The starting design is an antibody Fv that sits against a MoaF-like domain-containing protein from Actinomycetes. Its heavy chain (HC) and light chain (LC) close around one of the target's loops and reach onto the neighboring strands. The structures here are computed, so every effect on binding is a prediction, not a measurement.

Target sequence: MTYPMVGKSYKFELGPLKVRFTFDSQSQGSFVVEEGGGLAPDGHAETVTLDLKEIREGVYLNSWTEASGATVTHVEDFTKATVYSNVTVDGTLYNFVGTIKEA

Starting design: VH: QVQLVQSGAEVKKPGASVKVSCKASGYNFLSSAINWMRQAPGQGLEWMGWIHSVDGDTTYADKFQGRVTFTLDTSISTAYMELSRLRSDDTAVYYCARLLEYLFGRPRDSAIWGQGTLVTVSS VL: DVVMTQSPLSLPVTLGQPASISCRSSQSLENIIGTSVLHWYLQKPGQSPQLLIYLASNRYSGVPDRFSGSGSGTDFTLKISRVEAEDVGVYYCMQSLHKPRTFGQGTKLEIK

Predicted structure:
Amino acid sequence: MTYPMVGKSYKFELGPLKVRFTFDSQSQGSFVVEEGGGLAPDGHAETVTLDLKEIREGVYLNSWTEASGATVTHVEDFTKATVYSNVTVDGTLYNFVGTIKEA
Amino acid sequence: QVQLVQSGAEVKKPGASVKVSCKASGYNFLSSAINWMRQAPGQGLEWMGWIHSVDGDTTYADKFQGRVTFTLDTSISTAYMELSRLRSDDTAVYYCARLLEYLFGRPRDSAIWGQGTLVTVSS
Amino acid sequence: DVVMTQSPLSLPVTLGQPASISCRSSQSLENIIGTSVLHWYLQKPGQSPQLLIYLASNRYSGVPDRFSGSGSGTDFTLKISRVEAEDVGVYYCMQSLHKPRTFGQGTKLEIK
């Protein structure tokens, strides 16, 4: 019952924003902002509680809240190496389409 | 209190190396990067690079590539900067800092600078 | 490297009078959400730099409202509406959008 990404790390590239994300378990992730691209703090790292669900084979809905209060929802399509990311900060929604690469 | 406290002043001869320490307290050291800057006497500030506290990943400004090394000791929340093959024009005050952190234009953490470490390189 | 050019480099000011410092970058500092990633620091004599203005126009916590920042893209201005004795020091602009991060040359503000 363990999802295949658990125990692995991935690089999410959301335009200039580059994040290394580790799936510690099905309910916990840890990330570091490798390049903030003027959008986020370079080197910022956090461990977050995930709501992670398979919505079809190889495609996951993954969401969490960060200590800042920002919310993140991803659709992570490992079959196409594509991430759809919605980030809400203080009521403002930012949308990205990016890439997934095993790190 | 959120603080970065640096090691004391150093006097070195040309060709030597120097290692400056930067100890963090009052915040989660692993949550952010440490930046290193220097300032020669009577001159402006110059960014040397950063190190991610969580994983030790580094970026160096091209000018310092090959001479500077950033390291960490996470057990004591301390970052280090080592500069080798010192020249007289490396005489400067060296600073560590957590620069302002922001998310999509919104500030998230305080900015803090260490007190600075004077390194004098003379024959 | 993005070159940051400040003007003037020396700024003698009479107490109580306004002061203005210009900063120009060799490349746009605007990120993809329209924010200019430009900051202003003050280094008082014998001290570490302290943040005054972040992201072009936002006063950092605890900074008096006589300080203001403006501008976008490549041209930025720091203003002090009424200079006080405690404002003496060197003012730097710094960009953090492009690597390496770069500072202006500094503007030394003195009371004349």

Numbering runs sequentially along each chain. Antibody residues carry HC or LC, and unlabelled residues belong to the target.

In CDR-H3, HC F104 makes a backbone hydrogen bond with L39 and rests among L39, V87, V89, Y94 and F96. CDR-L1 meets G38 and L39, CDR-H2 covers V32, E34 and D42, and CDR-H1 hydrogen-bonds to H44 and A45. Each candidate is made from the best design so far, the incumbent, and compared with it.

What does HC F104Y + LC N31L do?

Prediction: The candidate is far less likely to bind, and the model cannot place it reliably. Tyrosine brings a hydroxyl to a greasy patch, while leucine lacks the amide with which LC N31 hydrogen-bonds to the G38 backbone. Either swap could be responsible.

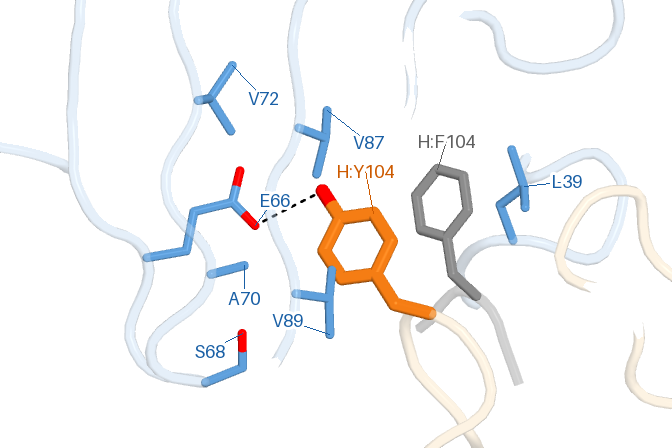
HC F104Y, old side chain in gray and new in orange, with target residues including L39, V87 and V89 in blue. The close-ups each come from a single predicted structure, whose polar contacts are dashed; a bond that most other predictions lack is treated as absent in the text.

How does HC H52F + LC L97S fare?

Prediction: Binding becomes far more likely, and this is the new incumbent. In CDR-H2, HC F52 keeps histidine's contacts with V32, E34 and G43 and adds D42, perhaps because a larger, less polar ring covers these strands better. In CDR-L3, serine gives up a faint touch on G37 and G38. Elsewhere, HC Y102 gains packing against A40, and LC N31 against G38. Neither swap can take sole credit.

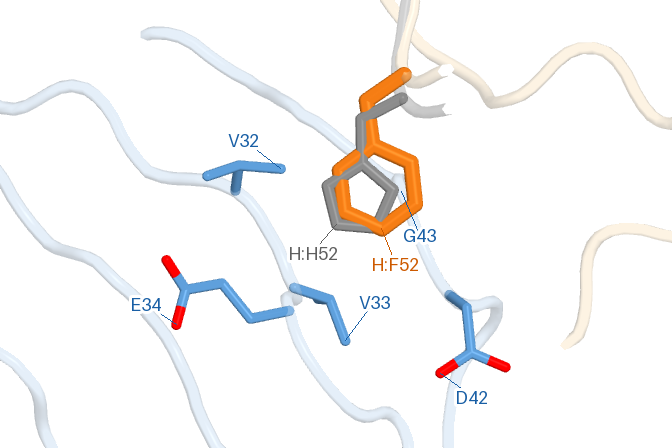
HC H52F beside V32, E34, D42 and G43.

What about HC Y102F + HC L103Y, neighbors in CDR-H3?

Prediction: By the model, this pair is much less likely to bind. HC Y103 extends from V89 to A40, A70 and V87 and hydrogen-bonds to E66. However, HC F102 only grazes the loop where tyrosine lay against G38, L39 and A40, and HC E101 loses its bond to H44. Those losses may outweigh the gains.

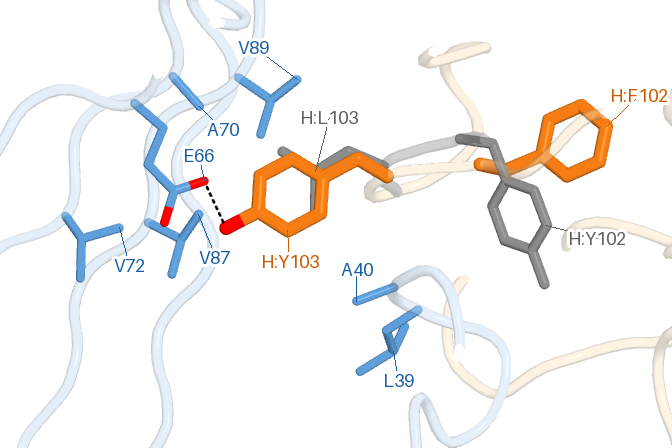
HC Y102F + HC L103Y with L39, A40, E66 and V89.

Where does HC L103F + LC R101Y land?

Prediction: About level with the incumbent, which stays. HC F103 leaves V89 for A40, P41 and H44. In CDR-L3, tyrosine replaces a salt bridge to D42 with an uncharged hydrogen bond. Both swaps trade one interaction for another.

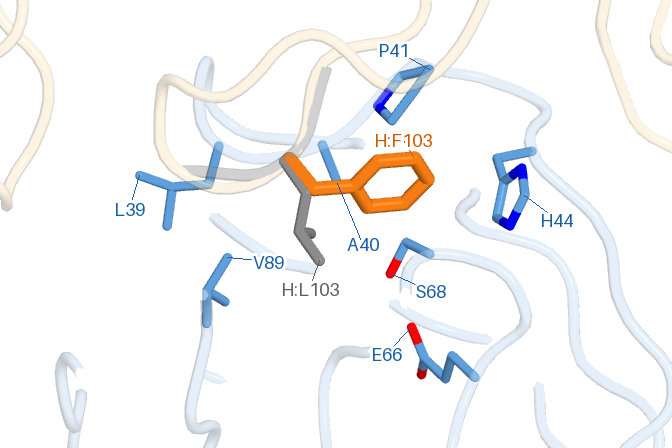
HC L103F among A40, P41, H44 and V89.

What follows from HC D55G + HC R106G?

Prediction: The chance of binding drops steeply, with no dependable pose. HC D55 in CDR-H2 only brushes V32, but HC R106 in CDR-H3 lies against V89 and hydrogen-bonds to T92 and Y94. Glycine removes both side chains and may also loosen the loops.

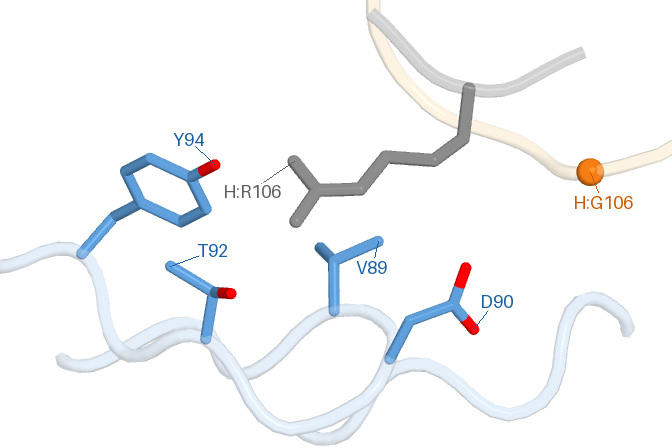
HC R106G laid onto the incumbent's pose, near V89, D90, T92 and Y94.

And HC L103Q + HC R106Y?

Prediction: Binding is about as likely as before, so neither swap is kept. HC Q103 stays on V89 and hydrogen-bonds to E66 and S68. HC Y106 loses arginine's bonds to T92 and Y94 but rests on V89 and D90. New polar contacts, including a salt bridge from HC R108 to E46, may compensate.

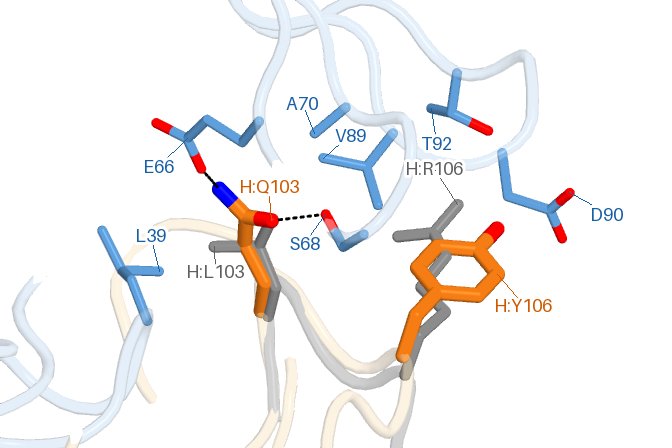
HC L103Q + HC R106Y with E66, S68, V89 and D90.

How does HC E101Q + HC L103F compare?

Prediction: This candidate is more likely to bind and becomes the incumbent. In CDR-H3, HC Q101 sheds a negative charge and the bond to H44 but stays on P41. HC F103 moves from V89 to P41, H44 and S68, and HC R108 gains a bond to the S68 backbone. The same phenylalanine brings no net gain alongside LC R101Y, so the neutral glutamine may matter, though it is not tested alone.

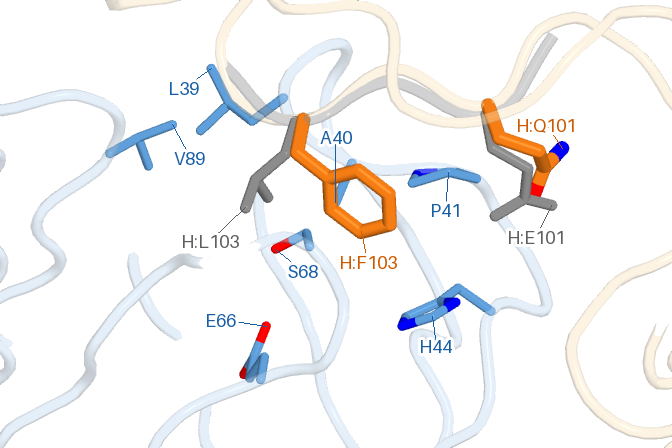
HC E101Q + HC L103F near P41, H44 and S68.

What happens with HC F104G + HC R108Y?

Prediction: The model finds binding far less likely. Glycine keeps the backbone bond to L39 but vacates the hydrophobic patch, and HC F103 shifts over to V87, V89 and F96. HC Y108 touches H44 and S68 but lacks arginine's S68 hydrogen bond and D90 salt bridge. Both losses plausibly count.

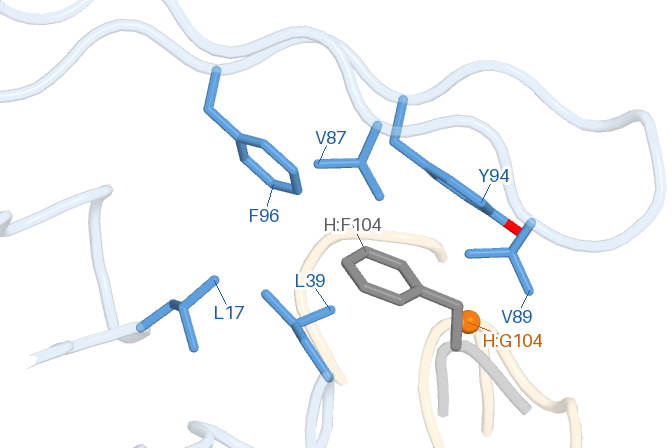
HC F104G against L39, V87, V89, Y94 and F96.

What comes of LC S36N + LC R101Y?

Prediction: The odds of binding are essentially unchanged, and the incumbent stays. Neither side chain at LC position 36, in CDR-L1, makes lasting contact with the target. LC Y101 again exchanges the D42 salt bridge for a hydrogen bond, suggesting that a neutral donor can serve here.

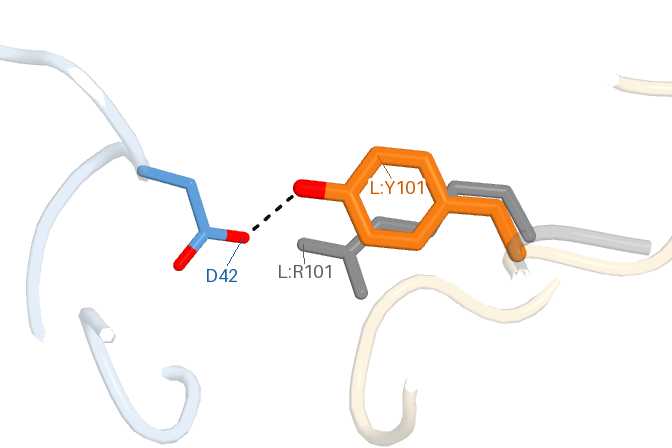
LC R101Y beside D42.

How about HC A33K + LC I33L?

Prediction: Binding is much less likely, and no trustworthy pose emerges. HC A33 in CDR-H1 just reaches D42 and G43, so a long lysine may crowd that spot despite its complementary charge. Leucine also changes the branching where LC I33 meets L39 and Y94.

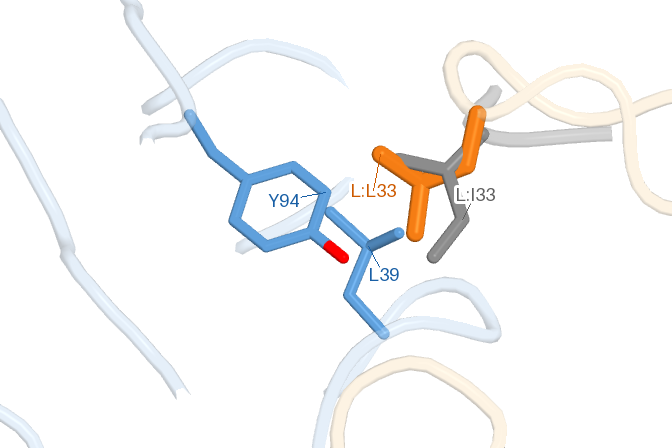
LC I33L with L39 and Y94.

What does HC A33G + HC Y102R bring?

Prediction: A design far less likely to bind, whose placement is uncertain. Glycine removes the methyl group near D42 and G43, and arginine puts a flexible, charged chain where a ring lies on G38. Without a reliable pose, contacts cannot settle the cause.

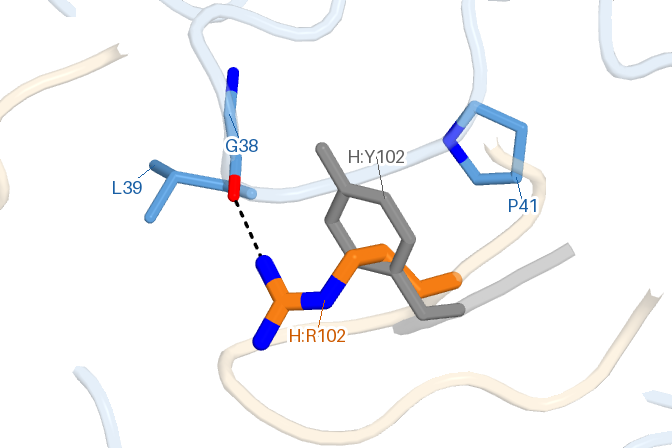
HC Y102R near G38, L39 and P41.

Where does HC F104L + LC N31L stand?

Prediction: It is far less likely to bind than the incumbent. HC L104 holds L39 and Y94 but loses V87, V89 and F96, so being hydrophobic may not be enough without a ring's reach. LC L31 touches G37 and forfeits the G38 hydrogen bond, which could matter just as much.

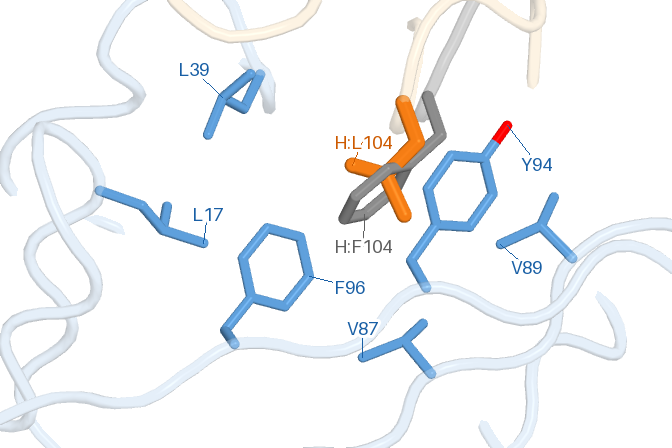
HC F104L among L39, V87, V89, Y94 and F96.

What is the effect of HC F103I + HC F104G?

Prediction: The likelihood of binding falls sharply. Isoleucine contacts V89 in place of P41, H44 and S68, while glycine retains only the backbone bond to L39. HC R106 also lets go of V89. Removing both rings probably leaves too little of the surface covered.

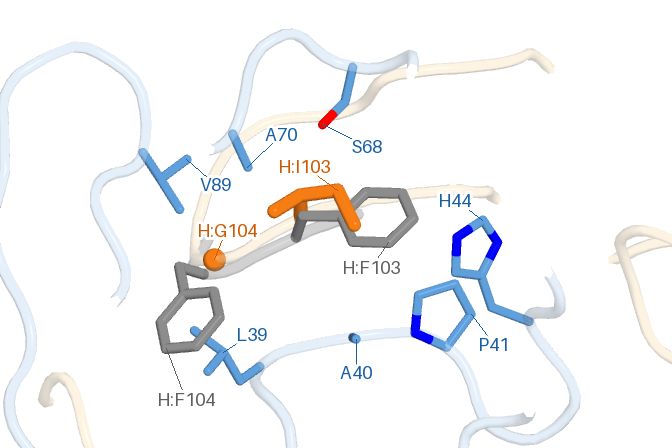
HC F103I + HC F104G with L39, P41, H44 and V89.

How does the model rate HC W50Y + HC F104W?

Prediction: About equally likely to bind, leaving the incumbent in place. HC W104 preserves phenylalanine's contacts and also reaches L17, so the patch appears to have room for a larger aromatic. In CDR-H2, HC Y50 stays against D42 and adds a hydrogen bond to it. The extra contacts bring no clear advantage.

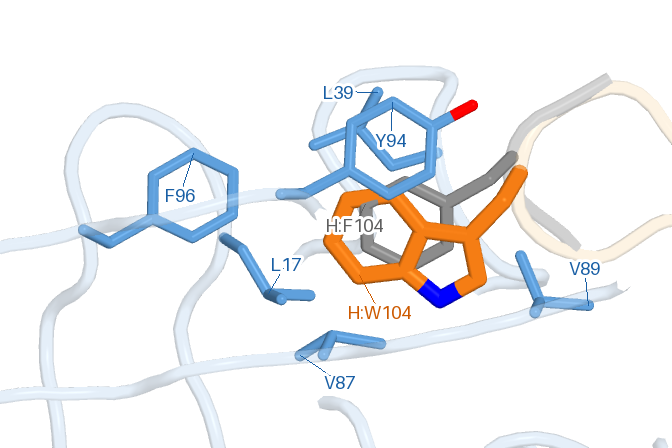
HC F104W with L17, L39, V87, V89, Y94 and F96.

What about HC S31F + HC Q101W?

Prediction: These swaps make binding less likely. HC F31 in CDR-H1 keeps serine's backbone bonds and adds packing on H44, E46 and A67. HC W101 spreads from P41 to H44, A67 and S68, while HC F103 loses P41 and H44. The rings may be competing for the same surface.

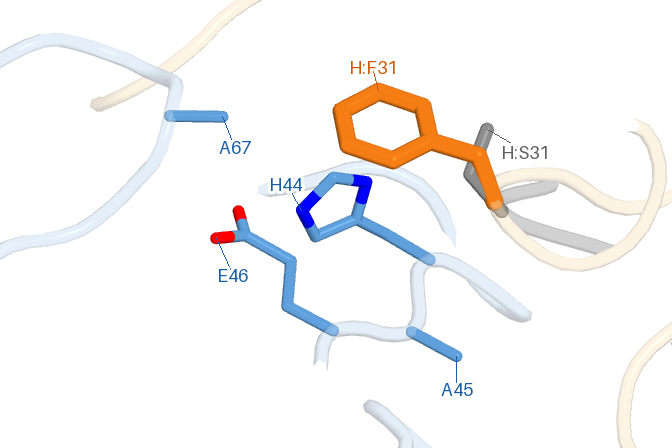
HC S31F beside H44, A45, E46 and A67.

How does HC A33N + HC R108H turn out?

Prediction: Far less likely to bind, by the model. Asparagine gains a hydrogen bond to the D42 backbone, but histidine, while still touching S68, loses the bond there and the D90 salt bridge. HC F103 also leaves P41, H44 and S68. Arginine's length and charge may be missed, or asparagine may fit poorly.

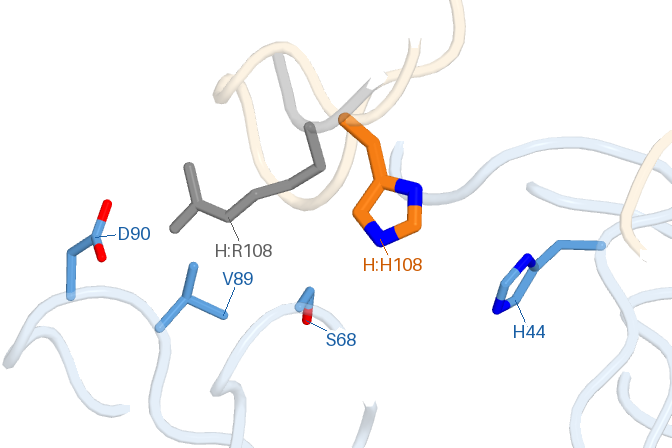
HC R108H near H44, S68, V89 and D90.

What does HC F52L + HC D55W change?

Prediction: Binding becomes much less likely. Leucine keeps G43 but loses V32, E34 and D42, while tryptophan settles on V32. HC S31 loses its backbone bonds to H44 and A45, suggesting that reshaping CDR-H2 disturbs the neighboring loop too.

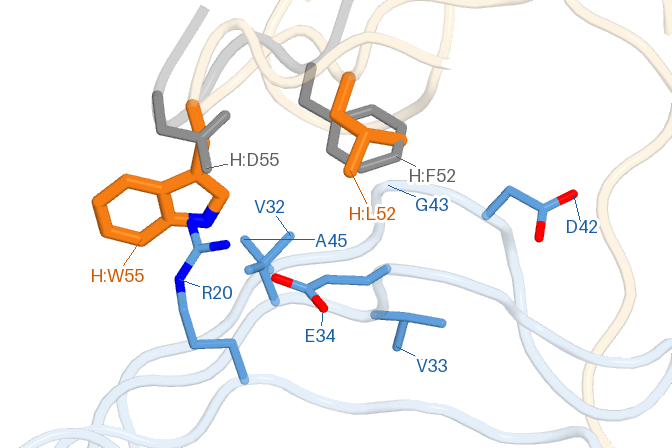
HC F52L + HC D55W with V32, E34, D42 and G43.

The best design overall carries HC H52F + HC E101Q + HC L103F + LC L97S. The model places it confidently and finds it far more likely to bind than the start.

Final design: VH: QVQLVQSGAEVKKPGASVKVSCKASGYNFLSSAINWMRQAPGQGLEWMGWIFSVDGDTTYADKFQGRVTFTLDTSISTAYMELSRLRSDDTAVYYCARLLQYFFGRPRDSAIWGQGTLVTVSS VL: DVVMTQSPLSLPVTLGQPASISCRSSQSLENIIGTSVLHWYLQKPGQSPQLLIYLASNRYSGVPDRFSGSGSGTDFTLKISRVEAEDVGVYYCMQSSHKPRTFGQGTKLEIK

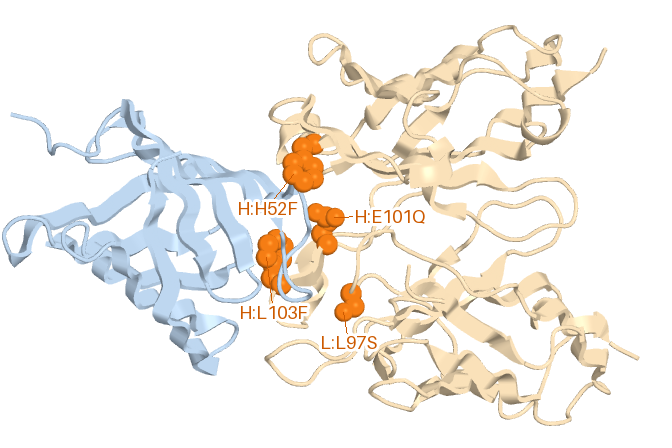
The whole final complex, target in pale blue and binder in pale orange, with side chains that differ from the start as orange spheres.

Against this target, the predictions favor a large hydrophobic ring at HC position 104, phenylalanine or tryptophan, over L39, V87, V89, Y94 and F96. They also favor HC F52 across V32, E34 and G43, seen together with the small LC S97, and neutral HC Q101 beside HC F103 near P41. Because the swaps come in pairs, these individual preferences are inferences.

Around that core, the favored design keeps polar partners: LC N31 for the G38 backbone, the HC S31 backbone for H44 and A45, and HC R108 for S68 and D90. There is more latitude at HC positions 50 and 106 and LC position 101, where tyrosine appears tolerable.

The predictions argue against shrinking HC F104 or HC F52, replacing the small HC A33 or the aromatic HC Y102, putting glycine in the contact loops, and crowding more rings around H44. Added contacts do not reliably improve predicted binding, especially when they displace existing ones.